Biochemist: The target is a bacterial DUF35 domain-containing protein, possibly just one domain of it: MAAIYKVSYVVTGEDHPGAILNVDHMPEVGEKVELGRRRFVVVEVFELVPPRGEFHFLHATLAADDE

The starting binder is a nanobody, numbered sequentially along its chain: QVQLVESGGGLAKPGGSLRLSCVATGTSYRIILMGWYRQAPGKDRELVAEITISGTTRYADSVKGRFTISRDDAKNAVYLQMSDLKSEDTAVYYCNIKEIRIDGGIVSLYSYWGQGTRVTVSS

Predicted structure:
Amino acid sequence: MAAIYKVSYVVTGEDHPGAILNVDHMPEVGEKVELGRRRFVVVEVFELVPPRGEFHFLHATLAADDE
Amino acid sequence: QVQLVESGGGLAKPGGSLRLSCVATGTSYRIILMGWYRQAPGKDRELVAEITISGTTRYADSVKGRFTISRDDAKNAVYLQMSDLKSEDTAVYYCNIKEIRIDGGIVSLYSYWGQGTRVTVSS
Repeated sequence: MAAIYKVSYVVTGEDHPGAILNVDHMPEVGEKVELGRRRFVVVEVFELVPPRGEFHFLHATLAADDE
Repeated sequence: QVQLVESGGGLAKPGGSLRLSCVATGTSYRIILMGWYRQAPGKDRELVAEITISGTTRYADSVKGRFTISRDDAKNAVYLQMSDLKSEDTAVYYCNIKEIRIDGGIVSLYSYWGQGTRVTVSS
């Protein structure tokens, strides 16, 4: 069975509701993330609690992806 | 229940200083992001400063070099040291925190706001 990553996304720089999503990969710093119509970049990742079975619980801090 | 208690606002002269404090009670979970917003009459609420759990800070351009945000995780507190105050800093300042809760394998994100503390810089 494949691992499931439950990730809390918190946006910096503005008042944004963020998101909690299940993804199939470990989030990494520099990764681009789209929430709604907005694009962000991961600037920080850490583990919230130890894994439980195939579930991993992570936090990713997002900043706006300015181009 | 999470409650935010703000203090430190008031009247200041141009060039003066104030220190805002905000203490969160009723939480036993991680506070991922703490910050200060402000709203002047007739304007939208704007971010002033924020600090992440890792200590990374962000400031509005208008306050860079004059304001410093810090947090004390032992007290669940966030502070805003305001120096070189200007009349355009006049606003109601609001504390905001974002908290992640994990309960029974359910991850939830909550945002809490303080009641606001008024800062007036009169010239």

Structural biologist: Every structure and binding outcome here is computed, and none comes from measurement.

Biochemist: The first trial changes the binder's isoleucine 100 to leucine, in CDR3. Should that be avoided?

Structural biologist: Yes, predicted binding drops. Ile100 rests against the target's Ser8, Leu48 and His59, while leucine reaches only Ser8 and Leu48. The two are equally large and greasy, so the position of the branch probably matters. The starting design remains the parent sequence.

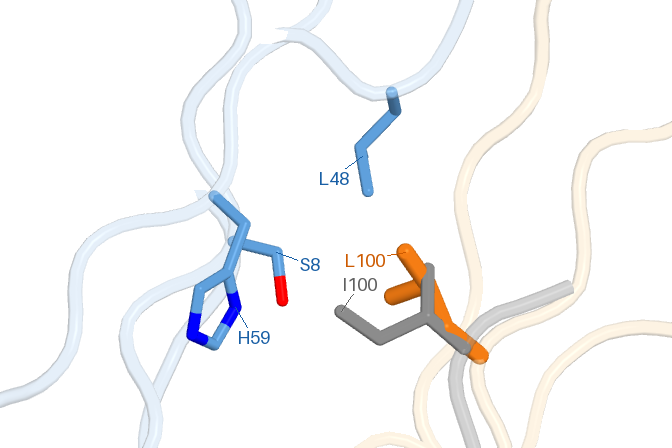
Isoleucine 100 to leucine near Ser8, Leu48 and His59, with the old side chain gray, the new one orange and target residues blue. Dashes in these pictures mark polar contacts in a single prediction; the description keeps to bonds found in a majority of the models.

Biochemist: If we change arginine 58 to threonine in CDR2, does the binder lose grip?

Structural biologist: Yes, its modelled grip loosens. The long arginine lies against Gly13 in a target loop. Threonine only grazes that residue and seems too short to cover it.

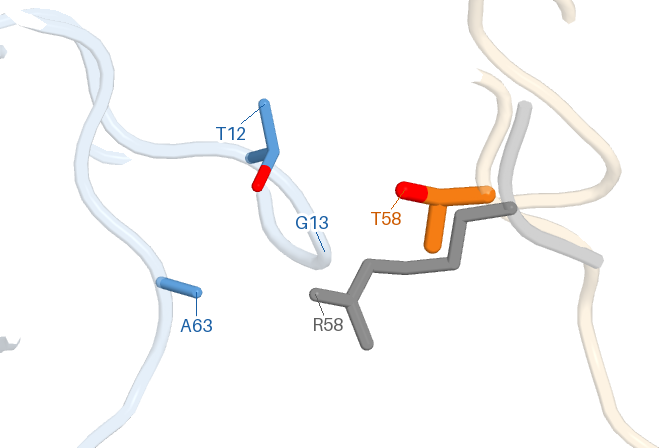
Arginine 58 to threonine beside the target's Thr12, Gly13 and Ala63.

Biochemist: Tell me what leucine 33 to glycine, in CDR1, does to affinity.

Structural biologist: It lowers predicted affinity sharply. Leu33 covers Val10 and Thr12 on a target strand, and with glycine no reliable binding arrangement emerges. Removing the side chain probably strips away a hydrophobic anchor and may also loosen the binder's backbone.

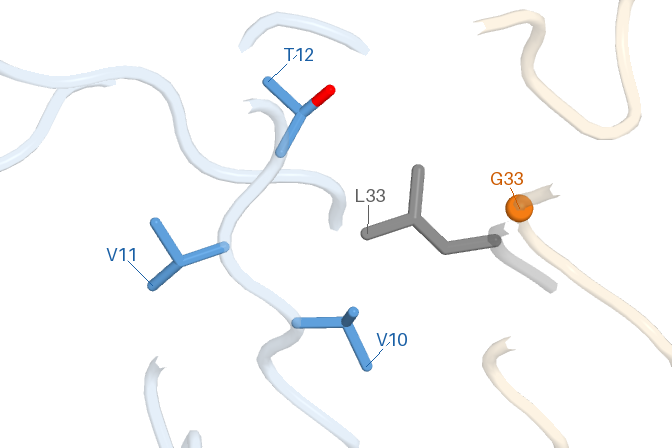
Leucine 33 to glycine beside the target's Val10, Val11 and Thr12.

Biochemist: Does valine 107 to glutamate, in CDR3, make a stronger binder?

Structural biologist: No, it is predicted to be weaker. Glutamate keeps valine's contacts with the target's Lys6, Ile20 and Phe57 and adds a hydrogen bond to the backbone of Ser8. Elsewhere, the binder's Ile102 gains the target's Phe57, while its Ile32 loses Phe46. Putting a charge against largely nonpolar surface probably costs more than the hydrogen bond returns.

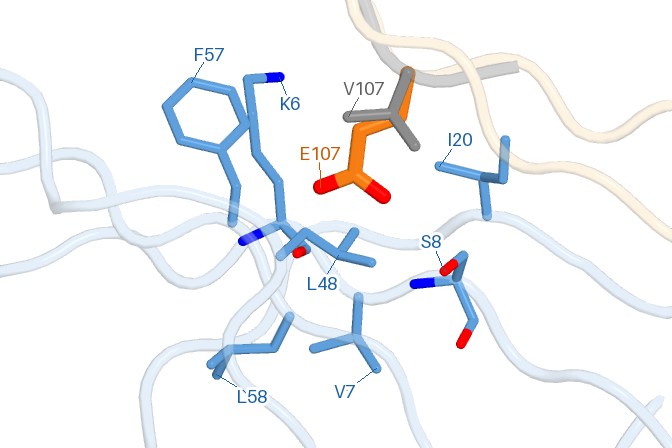
Valine 107 to glutamate among target residues including Lys6, Ser8, Ile20 and Phe57.

Biochemist: Should we avoid valine 107 to isoleucine?

Structural biologist: No, it boosts predicted binding. Isoleucine still touches the target's Lys6, Ile20 and Phe57, and now reaches Leu48 too. Its extra carbon appears to fill out this hydrophobic patch without the penalty of a charge. This variant becomes the parent sequence.

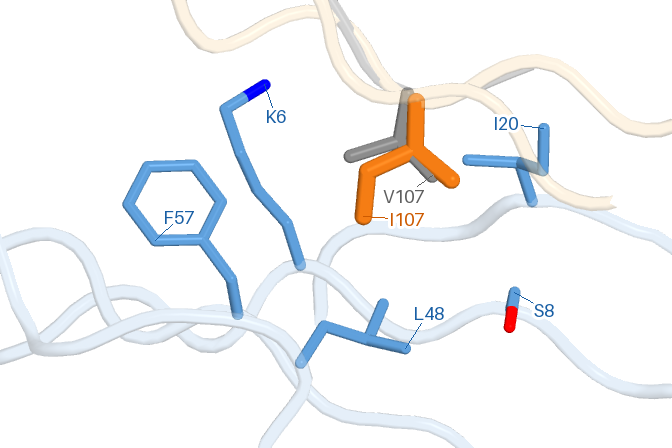
Valine 107 to isoleucine with the target's Lys6, Ser8, Ile20, Leu48 and Phe57.

Biochemist: Would the binder lose grip with isoleucine 100 to phenylalanine?

Structural biologist: Yes, its predicted grip loosens greatly. In this parent sequence Ile100 touches the target's Leu48 and His59, and the ring keeps only Leu48. The binder's Ile32 also leaves the target's Val10, and its Tyr37 and Lys98 lose their hydrogen bond and salt bridge to Asp15. New hydrogen bonds, from binder Thr52 to target Glu44 and from the binder's Gly105 backbone to Lys6, don't compensate. Such scattered changes suggest that the ring shifts the whole binder.

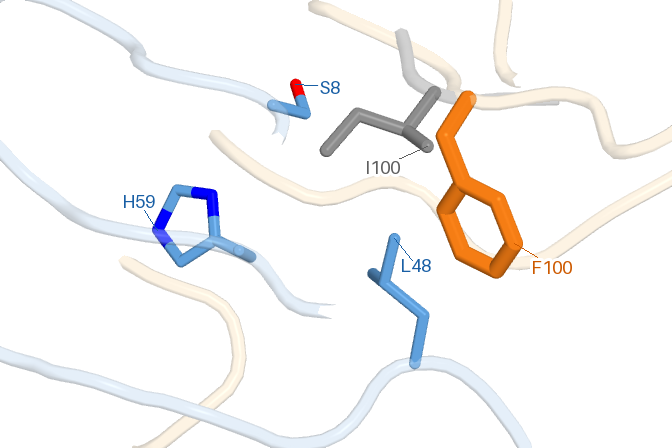
Isoleucine 100 to phenylalanine near the target's Ser8, Leu48 and His59.

Biochemist: What does serine 111 to asparagine, in CDR3, do to affinity?

Structural biologist: It leaves computed affinity about unchanged. Serine makes no consistent contact, and asparagine only brushes the target's Asp15, so this position seems peripheral. Ser111 stays.

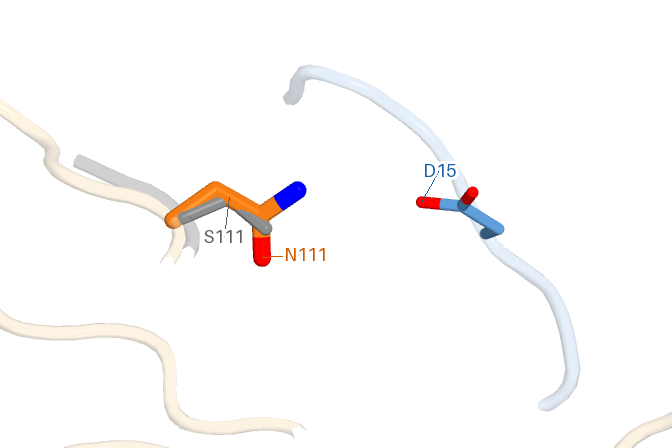
Serine 111 to asparagine near the target's Asp15.

Biochemist: Is the variant that changes lysine 98 to tyrosine, also in CDR3, a stronger binder?

Structural biologist: No, it is modelled as weaker. Lys98 forms a salt bridge with the target's Asp15. Tyrosine instead leans on Val10 and hydrogen-bonds to the backbone of His16. The likeliest reading is that these don't replace a positive charge near the acidic loop.

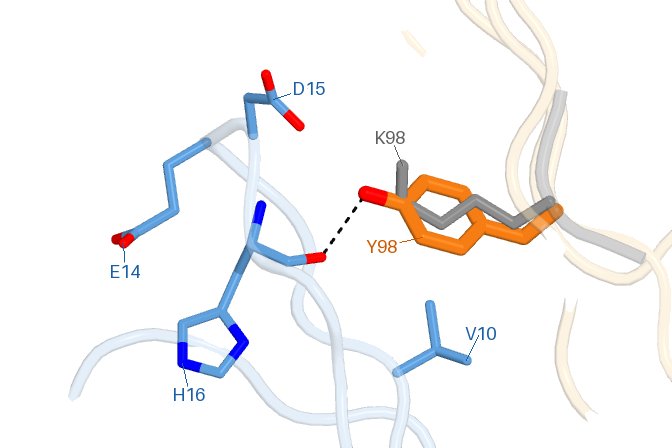
Lysine 98 to tyrosine with the target's Val10, Glu14, Asp15 and His16.

Biochemist: This trial pairs isoleucine 32 to valine in CDR1 with isoleucine 53 to alanine in CDR2. Should the pair be avoided?

Structural biologist: No, predicted binding improves. Val32 retains the target's Val10, Phe46 and His59, and Ala53 still touches Phe46. The binder's Ile100 actually loses His59, so that contact looks dispensable. Smaller side chains may sit more comfortably around Phe46, but the contacts don't explain the gain, and neither mutation can be credited alone. Both enter the parent sequence.

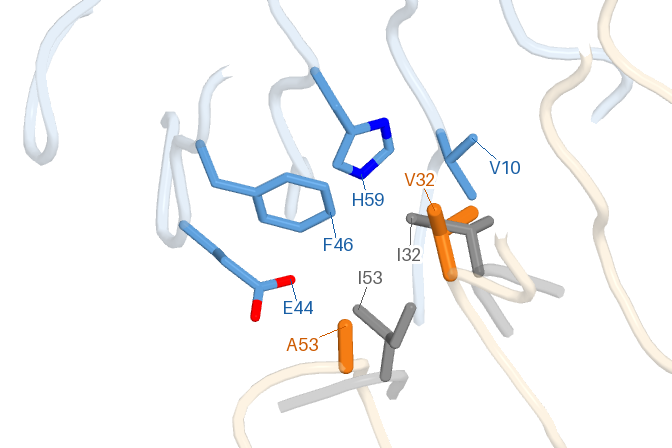
Isoleucine 32 to valine and isoleucine 53 to alanine with the target's Val10, Glu44, Phe46 and His59.

Biochemist: With glutamate 50 to arginine in CDR2 and glycine 104 to asparagine in CDR3, would the binder lose grip?

Structural biologist: Yes, it is expected to hold far more loosely. Glu50 lies against the target's Thr12 and hydrogen-bonds to the backbone of Gly13. Arginine keeps touching Thr12 and hydrogen-bonds to it, but loses Gly13. Asn104 gives up glycine's faint contact with the target's Arg52. The binder's Val32 also comes off Val10, and its Tyr37 off Asp15. A long, positive side chain may fit poorly at 50, though either mutation could be responsible.

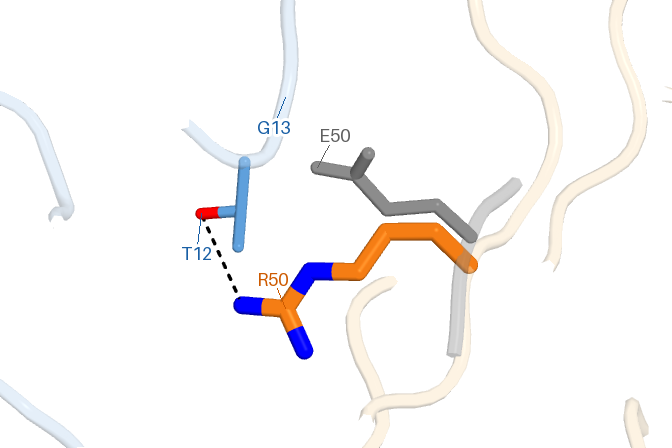
Glutamate 50 to arginine beside the target's Thr12 and Gly13.

Biochemist: Tell me how glutamate 50 to aspartate affects affinity.

Structural biologist: It raises predicted affinity. Aspartate preserves the packing against the target's Thr12 and the bond to the Gly13 backbone, and adds a hydrogen bond to Thr12. The binder's Arg58 now reaches Thr12 as well. The shorter side chain apparently places its carboxylate where it can serve both target residues. Asp50 joins the parent sequence.

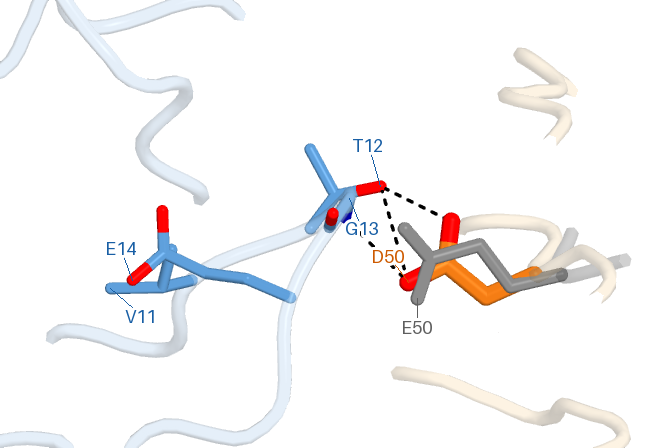
Glutamate 50 to aspartate with the target's Val11, Thr12, Gly13 and Glu14.

Biochemist: Does glycine 105 to phenylalanine, in CDR3, give a stronger binder?

Structural biologist: No, it is predicted to bind about as well. Glycine only skims the target's Lys6, Arg52 and Phe57. The ring settles against Arg52, Phe55 and Phe57, and the binder's Gly104 backbone gains a hydrogen bond to Arg52. Why these additions bring no benefit is unclear. Gly105 stays.

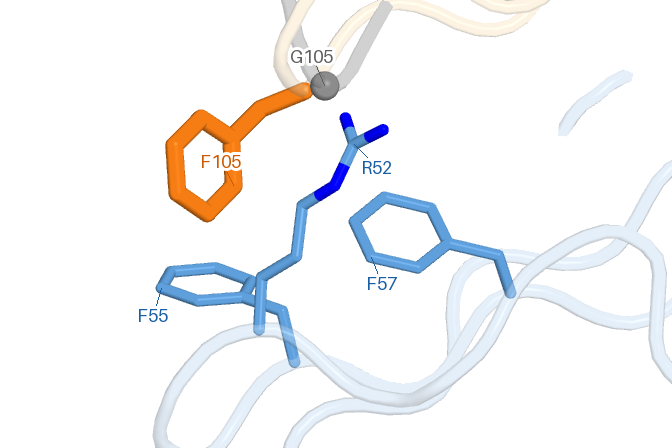
Glycine 105 to phenylalanine with the target's Arg52, Phe55 and Phe57.

Biochemist: Should threonine 52 to tyrosine, in CDR2, be avoided?

Structural biologist: Yes, predicted binding drops steeply. Threonine touches the target's Thr12, and tyrosine extends further to Val43, Glu44 and Thr61. But the binder's Val32 loses Val10, its Asp50 stops packing against Thr12, and its Tyr37 trades packing on Asp15 for Glu14. The ring seems to win its contacts by pushing other binder residues out of place.

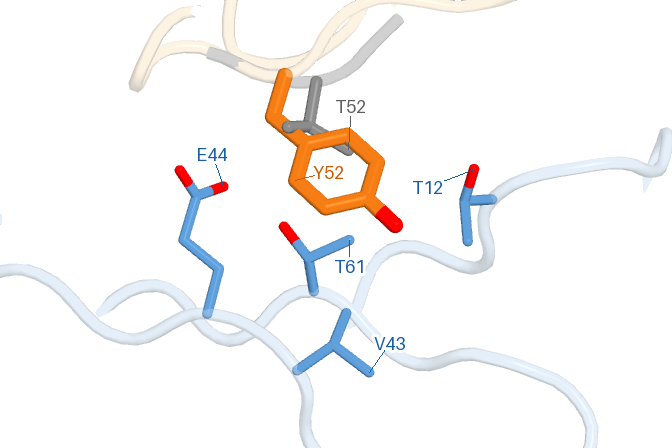
Threonine 52 to tyrosine with the target's Thr12, Val43, Glu44 and Thr61.

Biochemist: If we make serine 108 to leucine in CDR3, does the binder lose grip?

Structural biologist: No, its modelled grip stays about the same. Both side chains merely graze the target's Ile20, although the binder's Ile107 picks up Val7. Leucine apparently finds little to bury itself against, and Ser108 stays.

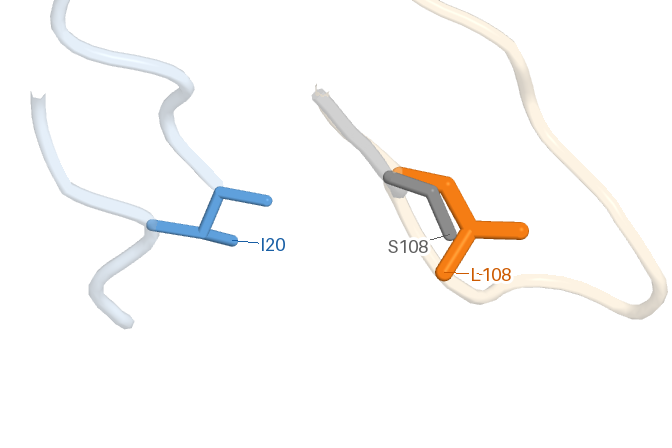
Serine 108 to leucine near the target's Ile20.

Biochemist: What does serine 54 to threonine, in CDR2, do to affinity?

Structural biologist: Predicted affinity is essentially unchanged. Ser54 touches the target's Glu44 and hydrogen-bonds to it through both side chain and backbone. Threonine keeps the contact and the side-chain bond but drops the backbone one, apparently at little cost. Ser54 stays.

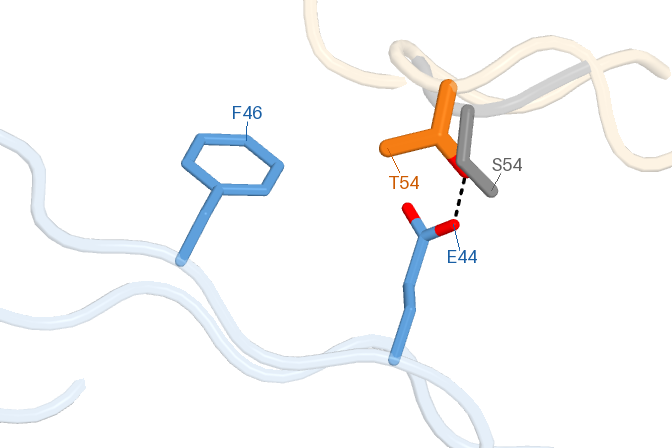
Serine 54 to threonine with the target's Glu44 and Phe46.

Biochemist: Is the binder stronger with both threonine 52 to glutamine and isoleucine 100 to glutamine?

Structural biologist: No, it is predicted to be far weaker. In the parent sequence, Thr52 meets the target's Thr12, and Ile100 meets Ser8 and Leu48. With the glutamines there is no dependable model of the complex. Flexible polar side chains may suit neither snug site, but the blame can't be divided.

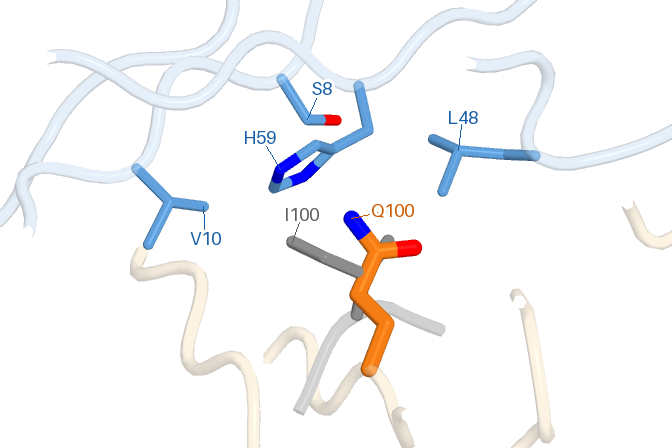
Isoleucine 100 to glutamine with the target's Ser8, Val10, Leu48 and His59.

Biochemist: Should we avoid serine 108 to alanine?

Structural biologist: Not necessarily; it is computed to be neutral. Alanine has the same glancing contact with the target's Ile20 as serine and leucine, suggesting that this side chain matters little. The parent sequence is unchanged.

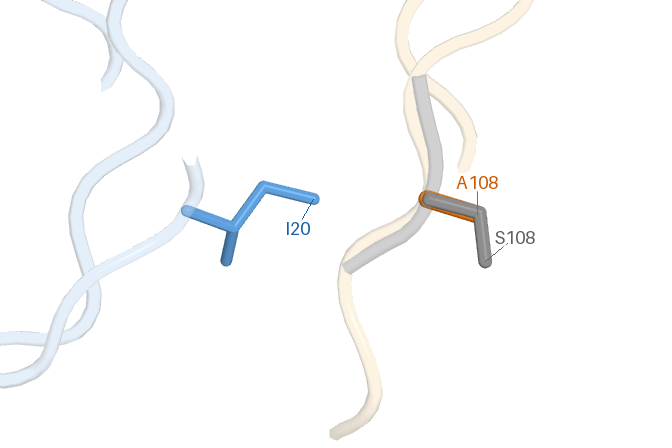
Serine 108 to alanine near the target's Ile20.

Biochemist: Would serine 54 to glycine, together with serine 108 to alanine, loosen the grip?

Structural biologist: No, the predicted grip is about the same. Ala108 again brushes the target's Ile20. Gly54 retains only the backbone hydrogen bond to the target's Glu44, while the binder's Thr52 gains a bond to that glutamate, perhaps standing in for the lost hydroxyl. Neither mutation is kept.

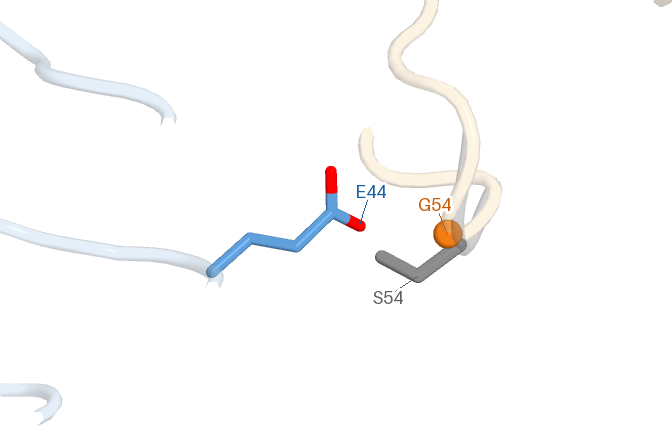
Serine 54 to glycine beside the target's Glu44.

Biochemist: Which design comes out best overall?

Structural biologist: The one with valine 107 to isoleucine, isoleucine 32 to valine, isoleucine 53 to alanine and glutamate 50 to aspartate. It is predicted to bind far better than the start, with a confidently modelled interface.

Its sequence is: QVQLVESGGGLAKPGGSLRLSCVATGTSYRIVLMGWYRQAPGKDRELVADITASGTTRYADSVKGRFTISRDDAKNAVYLQMSDLKSEDTAVYYCNIKEIRIDGGIISLYSYWGQGTRVTVSS

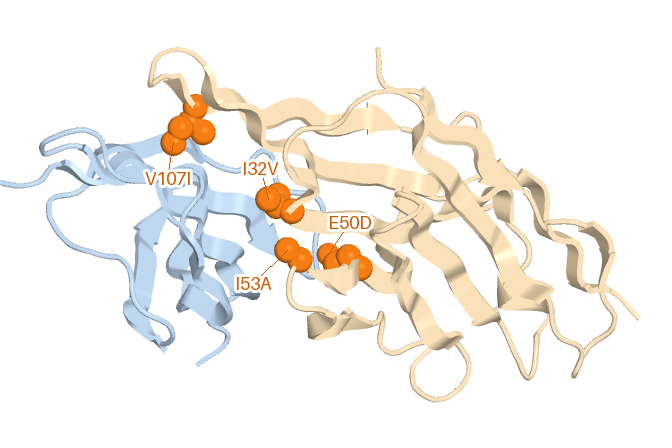
The whole final complex, with the target pale blue, the binder pale orange and side chains that differ from the start as orange spheres.

Biochemist: So what does this target want from a binder?

Structural biologist: The predictions favor aliphatic side chains of well-matched size across its strands. The binder's Leu33 covers the target's Val10 and Thr12, Ile100 fits against Ser8 and Leu48, and Ile107 spans Lys6, Ile20, Leu48 and Phe57. The smaller Val32 and Ala53 are favored as a pair, the first against Val10 and His59, the second against Phe46.

Around the target's Thr12 and Gly13, they favor a short hydrogen-bond acceptor at binder position 50, a compact Thr52 and a long Arg58. Lysine is preferred to tyrosine at 98, although in the final model it lies against the target's Val10 and the framework's Arg45 supplies the salt bridge to Asp15. Binder positions 54, 105, 108 and 111 tolerate the mutations tried.

The predictions argue against aromatic rings at 52 or 100, leucine at 100, glycine at 33, threonine at 58 and a negative charge at 107. Above all, they disfavor bulk that gains local contacts while pulling the binder away from the target's Val10 and Asp15.